# Side-chain preferences at a nanobody interface with a DUF3850 protein

The target is a DUF3850 domain-containing protein from *Fusobacterium*, and the chain shown may represent a single domain of it.

Target sequence: MKQVITFKSNPDYYEKEKLGLKCNTVRVFELCDDREYILRDIMSEEIKKEDVVLKIENNETGETFERMISDLTFFATNGVEIYVISWIHKDEVV

The site spans a helical face (Glu36, Tyr37, Arg40, Asp41, Met43, Ser44), the loop residues that flank it (Phe29 to Cys32, and Glu46), and a strand-turn-strand segment from Phe74 to Glu81. The binder is a 114-residue nanobody, numbered sequentially along its chain rather than by an antibody scheme.

Starting nanobody: QVQLQESGGGLVQAGGSLRLSCAASGSDLSGYSMGWYRQAPGKQREFVAISRGGETDEAGSVKGRFTISRDNAKNTVYLQMNSLEPEDTAVYYCNVAFGTGLYWGQGTQVTVSA

This is the structural model for those sequences.
């Protein structure tokens, strides 16, 4: 069974993400966010990124789409730990 | 270049306590995530505790028994382990998030006998 991590986007970013004009999301987490622990497990190879479903949600409409993670990049700098989560775009017919 | 040195592991009877230490060198890690994972034989490495920005979290299986703390002046993170159970037997790894990745220590063995 695949794990799902969901990121909310404002409508402008959601549309770009859905259309393939933007194929990543950049996040900083507060502690106790289970999504961060899942991403760290991917980085340490305790789970495979193929076993995680990325769900992007429009924070105004609740509309969603799903993608597979293609890349996960991490940067840590003096109290800020940044995750860049990238996916491969799927053409949307609807 | 960040280097991590764990210490404090050993053999202890059930109900006992140990305090693990992880001293970091090569960079000041104040403000960065430091934490502990463990791996029992034949099992996946699992999260134990993390400290970042003055906040902490511990895994549910150890909450109330294990406490993470850190001393930024010594560039060191600690894991106080109380009420130890045989199921806590594992290699405990120190971890830090720095630069572009996660860095790991060599691990220290904790063995809890019945």
């Amino acid at each position: 069974m695949k794990q799902v991590i969901t990121f909310k986007s404002n409508p402008d970013y959601y549309e770009k993400e859905k259309l393939g004009l933007k194929c990543n999301t950049v996040r900083v987490f507060e502690l106790c966010d289970d999504r961060e622990y899942i991403l760290r497990d991917i980085m340490s190879e305790e789970i495979k990124k193929e076993d995680v479903v990325l769900k992007i949600e429009n924070n105004e409409t609740g509309e969603t789409f799903e993608r597979m993670i293609s890349d996960l990049t991490f940067f840590a700098t003096n109290g800020v730990e940044i995750y860049v989560i990238s996916w491969i775009h799927k053409d949307e017919v609807v | 270049q960040v280097q991590l040195q764990e210490s404090g592991g050993g053999l202890v009877q059930a109900g006992g306590s140990l305090r693990l230490s992880c001293a970091a060198s090569g960079s000041d890690l104040s403000g960065y995530s430091m934490g502990w994972y463990r791996q029992a034989p034949g099992k996946q490495r699992e999260f134990v505790a993390i400290s970042r920005g003055g906040e902490t979290d511990e895994a549910g299986s150890v909450k109330g028994r294990f406490t993470i703390s850190r001393d930024n002046a010594k560039n060191t993170v600690y894991l106080q382990m109380n009420s130890l159970e045989p199921e806590d037997t594992a290699v405990y790894y120190c971890n830090v998030a720095f630069g572009t990745g996660l860095y790991w220590g060599q691990g220290t063995q904790v063995t809890v006998s019945a």

Initially, CDR1 lies against the target's turn and reaches Arg40, while CDR2 faces the Leu31 loop and the helix. CDR3 runs along the Phe74 strand, and framework residues meet the helix and Glu46. All structures and outcomes here come from prediction, not from measurement. Each step modifies the best design so far, called the reference, and is compared with it.

## CDR1 and CDR3 along the turn

In the first step, S30A+G101T is predicted to be beneficial. In CDR1, Ser30 has no steady contact, whereas Ala30 forms a backbone hydrogen bond to target Asn78. In CDR3, Thr101 only grazes target Phe74, as the glycine does. Binder Leu102 gains packing on Phe74, and binder Ser33 loses its backbone bond to target Glu81. Since alanine's methyl group cannot hydrogen-bond, the new bond suggests a small shift of the loop. Neither substitution can be credited alone, and both enter the reference.

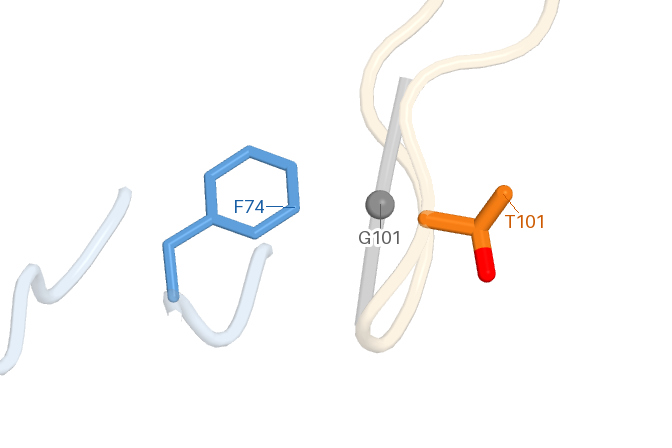
G101T beside target Phe74, with the old side chain in gray, the new one in orange and target residues in blue. Here and below, any dashes link polar atoms that lie close in one sampled model; some don't hold up in repeat predictions, and the text doesn't count them.

Y32F+S33I, in CDR1, is predicted to be strongly deleterious. In the reference, Tyr32 packs on target Ala76, Thr77 and Asn78, and Ser33 hydrogen-bonds to target Arg40 and Glu81. The variant cannot be placed on the target with confidence. Both substitutions remove a hydroxyl, but only the serine's has hydrogen-bond partners, and isoleucine would put a hydrocarbon between those charged groups.

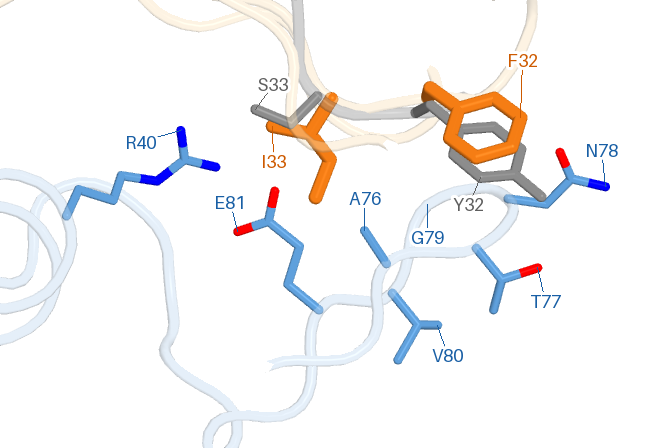
Y32F+S33I with target Arg40 and Ala76 to Glu81.

The prediction for A30E+G99I is deleterious. Glu30 merely brushes target Asn78, giving up the backbone bond of Ala30, while Ile99 in CDR3 keeps the glycine's main-chain bond with target Ala76. Binder Phe47 gains packing on target Cys32, but the binder's Tyr32, Gln44 and Asp57 lose contacts with target Asn78, Glu46 and Tyr37, respectively. Such scattered losses suggest that the whole nanobody sits slightly differently.

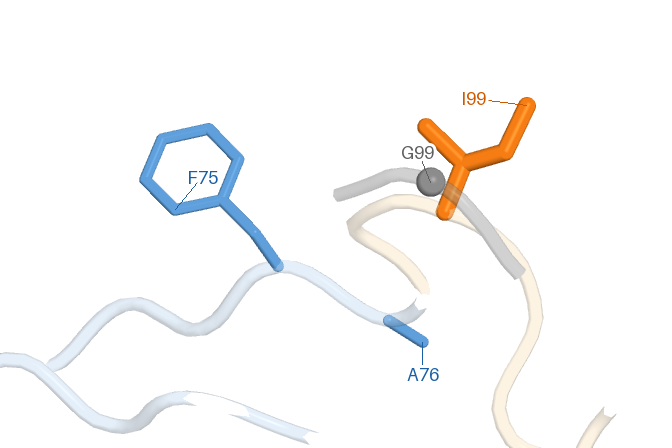
G99I with target Phe75 and Ala76.

With Y32S+S33H, the predicted effect is strongly deleterious, and no reliable binding mode emerges. Serine is too small to replace the Tyr32 ring against the target's turn. Histidine can hydrogen-bond, but may be too bulky to do so where Ser33 meets target Arg40 and Glu81. Either change could be responsible.

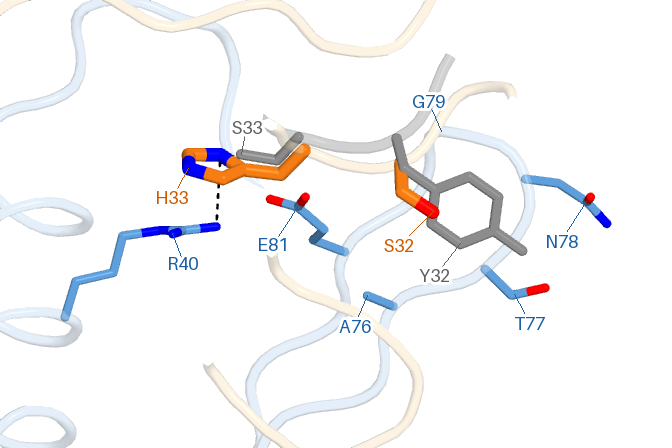
Y32S+S33H with target Arg40, Ala76 to Gly79 and Glu81.

## CDR2 and the Leu31 loop

E55I, in CDR2, is predicted to be deleterious. Glu55 makes only glancing contact with target Leu31, whereas isoleucine packs on it. Binder Ile50 also gains packing on target Tyr37, and binder Ser33 recovers its backbone bond to Glu81. Across the interface, however, binder Leu102 and Trp104 lose their packing on target Phe74 and Ser44. A locally sensible hydrophobic contact thus appears to be paid for elsewhere.

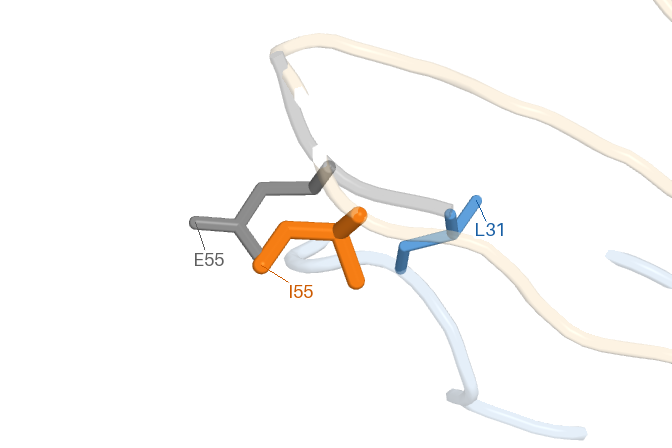
E55I beside target Leu31.

The next step, I50L+T100P, is predicted to be beneficial. Leu50 in CDR2 packs on target Leu31, as isoleucine does. In CDR3, Thr100 lies only loosely against target Phe74 and Phe75, while Pro100 packs on Phe75. A proline ring suits an aromatic neighbour and may also stiffen the loop, although the share of each substitution is unresolved. The pair is carried forward.

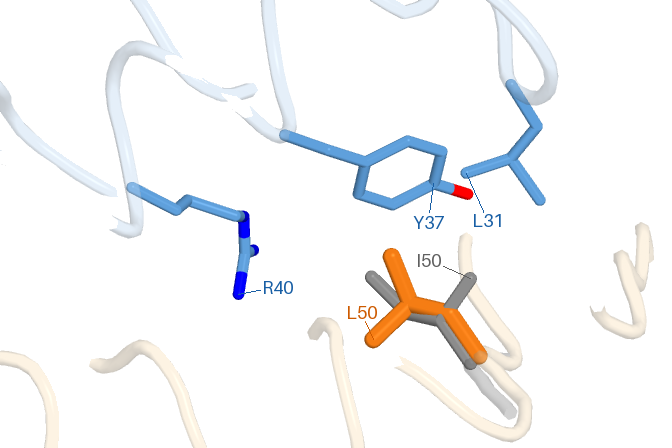
I50L with target Leu31, Tyr37 and Arg40.

A beneficial effect is predicted for D57N, in CDR2. Asp57 packs on target Leu31 and Cys32 and hydrogen-bonds to target Tyr37. Asn57 gives up the Cys32 contact, keeps the others and adds a hydrogen bond to the Leu31 backbone, while binder Leu50 gains packing on target Arg40. The likely explanation is that an amide can donate a hydrogen bond, which a carboxylate of similar shape cannot. Asn57 joins the reference.

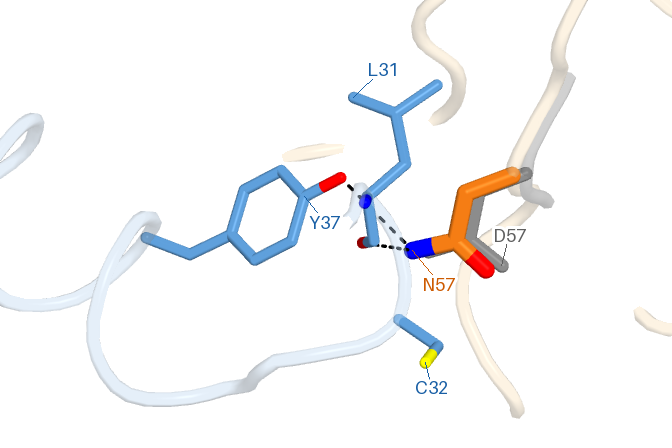
D57N with target Leu31, Cys32 and Tyr37.

## The strands and the Gly79 turn

S33N+F98L is predicted to be strongly deleterious, and the model finds no convincing placement for it. The substitutions replace Ser33, with its bonds to target Arg40 and Glu81, and CDR3 Phe98, which scarcely contacts target Ala76. Asparagine is polar but may not reproduce the geometry of a short hydroxyl. Phe98 could equally matter by supporting its own loop.

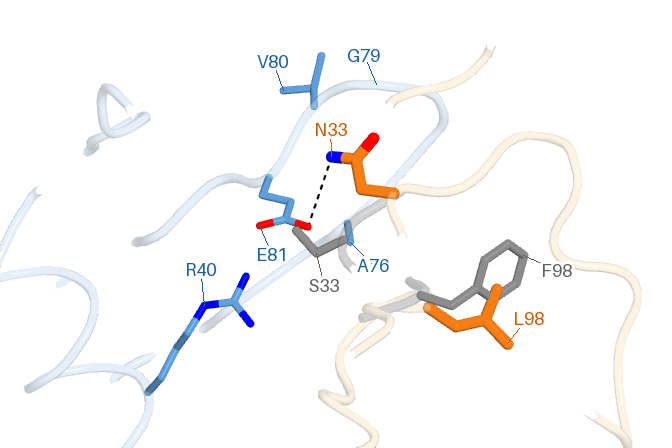
S33N+F98L with target Arg40, Ala76 and Gly79 to Glu81.

On its own, G99L carries a strongly deleterious prediction. Gly99 pairs its backbone with that of target Ala76, and with leucine there the complex is no longer confidently modelled. Bulk alone is an incomplete explanation, because the Ile99 variant retains that bond. The backbone freedom of glycine may be what lets CDR3 fit well against the strand.

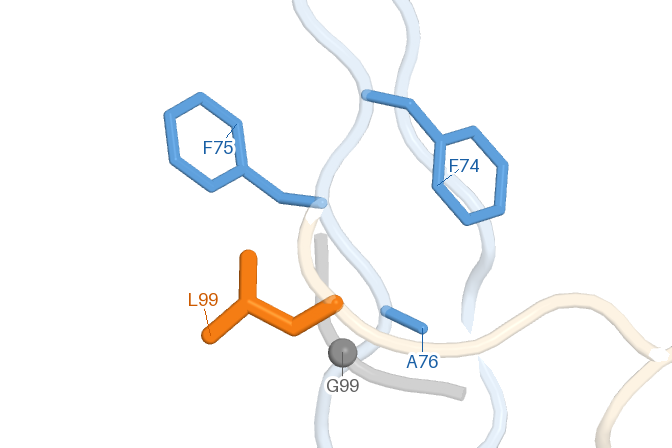
G99L with target Phe74, Phe75 and Ala76.

G53V, in CDR2, is also predicted to be strongly deleterious. Both glycine and valine make only marginal contact with target Gly79, and the sole loss is the packing of binder Arg52 on that residue. The contacts do not explain so large an effect. A branched side chain may strain the loop that positions Arg52.

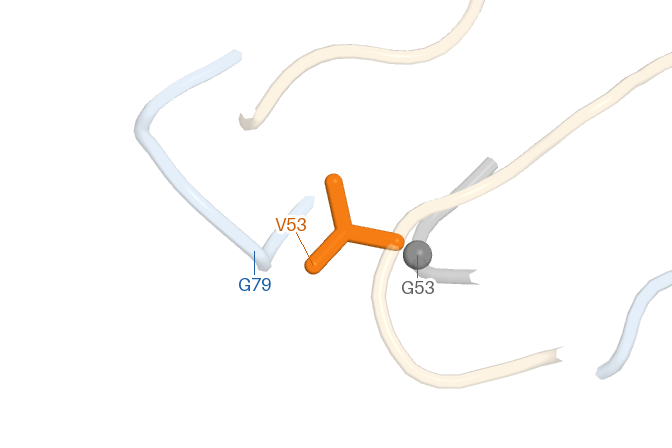
G53V beside target Gly79.

For F98L+G99S, the predicted outcome is deleterious. Leu98 remains peripheral, grazing target Phe74 and Ala76, and the Ser99 side chain bonds to the Ala76 backbone in place of the main-chain pairing. The binder's Tyr32 and Ser33 gain hydrogen bonds with target Asn78 and Glu81, but its Ala30, Arg52 and Pro100 lose their contacts with target Asn78, Gly79 and Phe75. Because Leu98 is compatible with a modelled complex here, Asn33 becomes the likelier cause of the S33N+F98L result.

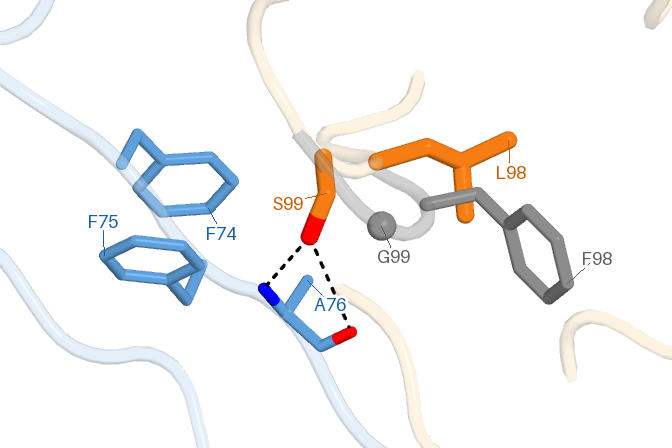
F98L+G99S with target Phe74, Phe75 and Ala76.

## The acidic pair Glu36 and Glu81

G31S+R52V is predicted to be strongly deleterious, leaving the nanobody's position uncertain. In the reference, CDR1 Gly31 shares a main-chain bond with target Gly79. CDR2 Arg52 forms salt bridges with target Glu36 and Glu81, despite the nearby positive charge of target Arg40. It also bonds to the Phe29 backbone and packs on Leu31, Gly79 and Glu81. Valine has neither the reach nor the charge for this role, though Ser31 may contribute to the loss.

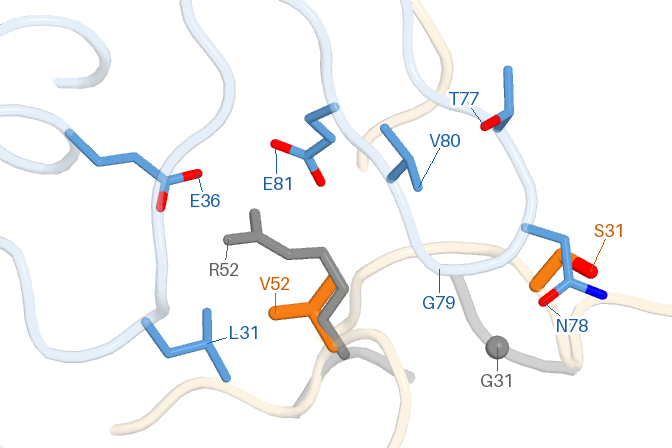
G31S+R52V laid onto the earlier design's pose, with target Leu31, Glu36 and Thr77 to Glu81.

The prediction is likewise strongly deleterious for A30S+R52Y, which yields no dependable complex. Ala30, bonded through its backbone to target Asn78, reverts to the serine that the starting design accommodates. Suspicion therefore falls mainly on Tyr52, whose rigid, neutral ring cannot form salt bridges with the target's glutamates.

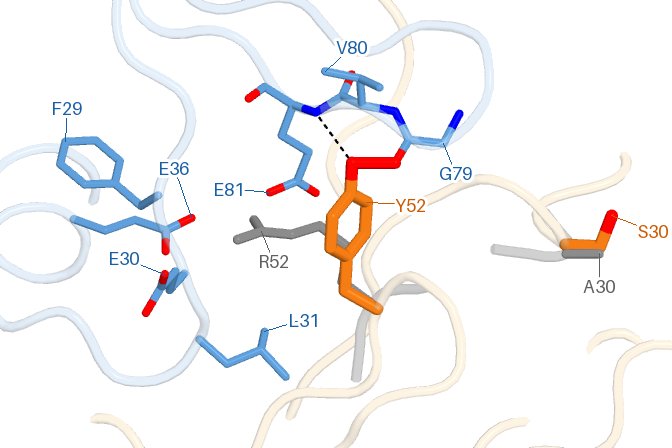
A30S+R52Y with target Phe29 to Leu31, Glu36 and Gly79 to Glu81.

## The Ala76 strand edge and its neighbours

G99A, the addition of a single methyl group, is predicted to be strongly deleterious. Ala99 packs on target Phe74 and Phe75 but loses the main-chain bond with Ala76. Although binder Ser33 regains its backbone bond to target Glu81, the rest of CDR1 loosens: Ala30 and Gly31 lose their bonds to target Asn78 and Gly79, and Tyr32 leaves Thr77. Since the penalty at position 99 does not follow side-chain size, a need for glycine's conformational freedom remains the most plausible reading.

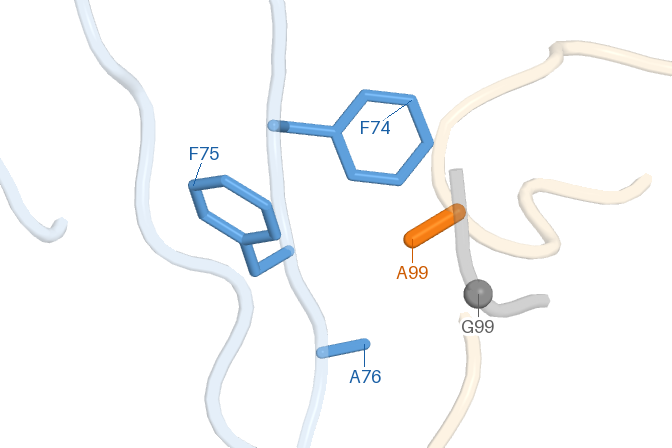
G99A with target Phe74, Phe75 and Ala76.

N57E+G99K has a strongly deleterious predicted effect, with no trustworthy arrangement of the two chains. Glutamate is longer than Asn57 and cannot donate a bond to the target's Leu31 backbone, while lysine replaces the glycine paired with target Ala76. Given the sensitivity of position 99, the result says little about Glu57 itself.

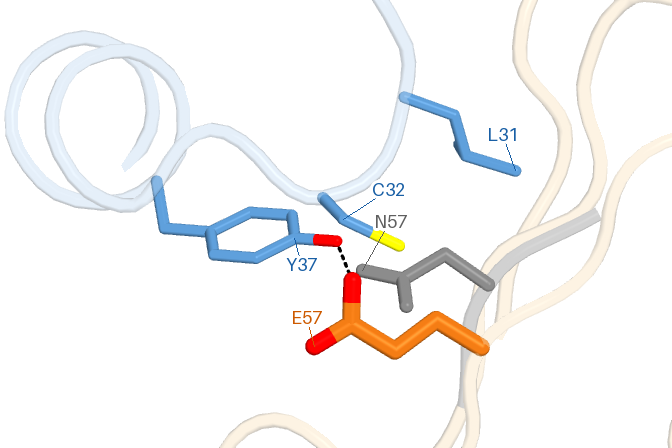
N57E with target Leu31, Cys32 and Tyr37.

Y32F alone is predicted to be neutral, and the reference keeps its tyrosine. Phenylalanine packs on target Ala76, Thr77 and Asn78 just as tyrosine does, so the hydroxyl appears dispensable. This points to Ile33 as the main problem in Y32F+S33I, although that step uses an earlier reference.

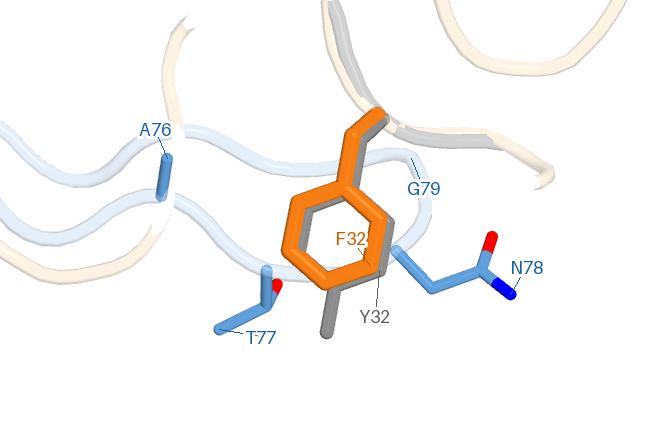
Y32F with target Ala76 to Gly79.

## The helical face around Tyr37 and Arg40

The double reversion N57D+P100T is predicted to be deleterious. Asp57 keeps the bond to target Tyr37 and regains packing on Cys32, but loses the bond to the Leu31 backbone. Thr100 again only skims target Phe74 and Phe75. The result agrees with the isolated benefit of Asn57, but does not establish a separate contribution from proline.

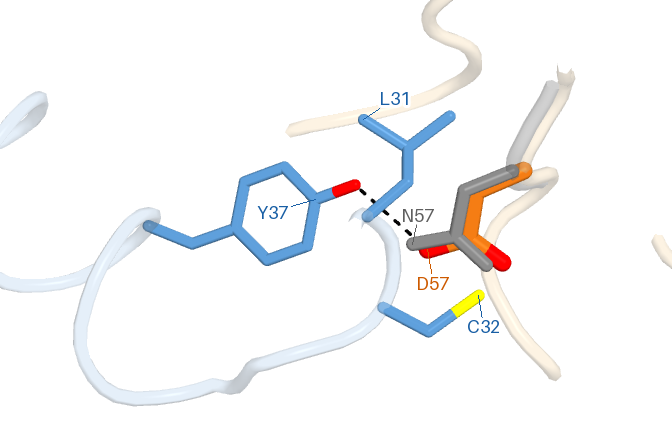
N57D with target Leu31, Cys32 and Tyr37.

A strongly deleterious outcome is predicted for L50R+R52Y, and no well-defined complex is obtained. Leu50 packs on target Leu31, Tyr37 and Arg40, so arginine would bring a positive charge into a largely nonpolar contact beside another arginine. Tyr52 meanwhile removes the charge that pairs with target Glu36 and Glu81. Moving the arginine within CDR2 does not appear to compensate.

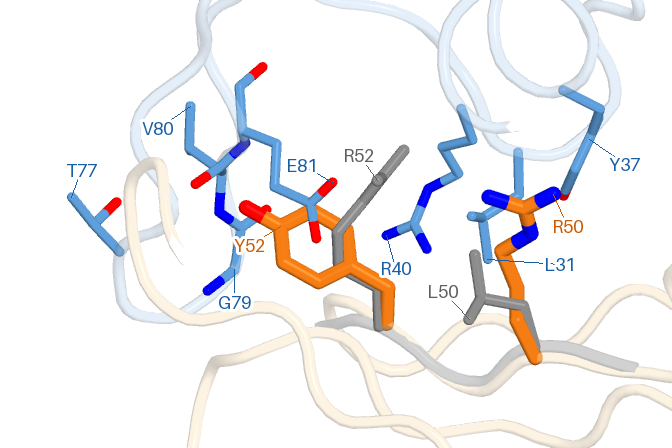
L50R+R52Y laid onto the earlier design's pose, with target Leu31, Tyr37, Arg40, Thr77 and Gly79 to Glu81.

S33Y+P100I is predicted to be strongly deleterious. Ile100 packs on target Phe75 as proline does, whereas Tyr33 exchanges the serine's hydrogen bonds to target Arg40 and Glu81 for packing on Arg40. Binder Ala97 gains contact with Glu81, but framework Gln44 and Arg45 lose their bonds to target Glu46, and Leu50 leaves target Tyr37. The large ring may wedge the nanobody away from the helix, although it is not tested alone.

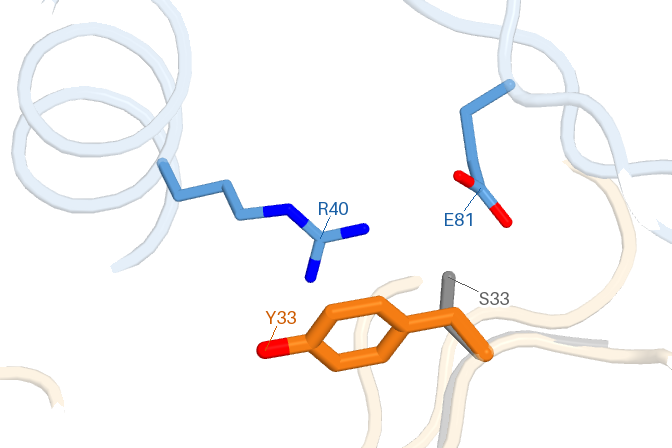
S33Y with target Arg40 and Glu81.

## The resulting interface

The best design overall is the reference established by D57N, which carries S30A+I50L+D57N+T100P+G101T. Together, these substitutions are predicted to be strongly beneficial relative to the start, and the interface is modelled with confidence.

Final nanobody: QVQLQESGGGLVQAGGSLRLSCAASGSDLAGYSMGWYRQAPGKQREFVALSRGGETNEAGSVKGRFTISRDNAKNTVYLQMNSLEPEDTAVYYCNVAFGPTLYWGQGTQVTVSA

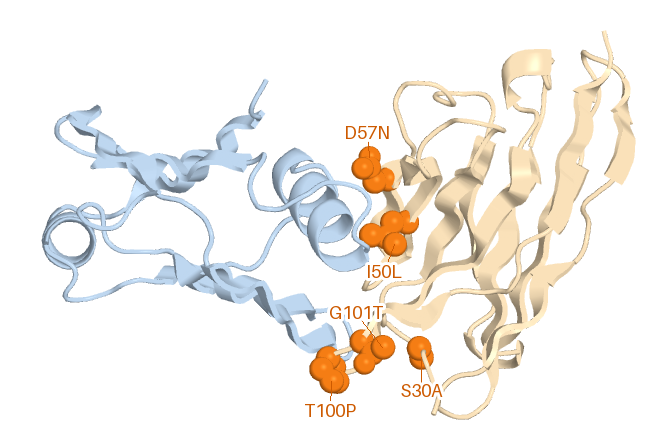
The final complex, with the target in pale blue, the binder in pale orange and the side chains that differ from the start as orange spheres.

Along the target's strand and turn, the predictions favor close backbone contact. Binder Gly99 pairs with target Ala76, Gly31 with Gly79, and Ala30 with Asn78. An aromatic ring at binder position 32, either tyrosine or phenylalanine, covers the turn. The binder's Ala97, Pro100 and Leu102 supply nonpolar packing on target Phe74, Phe75 and Met43.

At the charged centre, they favor a small hydroxyl at binder position 33, bridging target Arg40 and Glu81, and an arginine at 52, reaching target Glu36 and Glu81. Both preferences are inferred from paired substitutions. Binder Asn95 also bonds to Arg40. Near target Leu31 and Tyr37, the favored residues are an aliphatic side chain at 50 and a neutral amide at 57, while framework Phe47, Gln44 and Arg45 hold target Tyr37 and Glu46.

The predictions argue against replacing binder Gly99 or putting valine at Gly53, and against enlarging Ser33 or removing the charge of Arg52. Added hydrophobic packing, as at positions 55 and 99, is not favored when it comes at the cost of contacts elsewhere in the interface.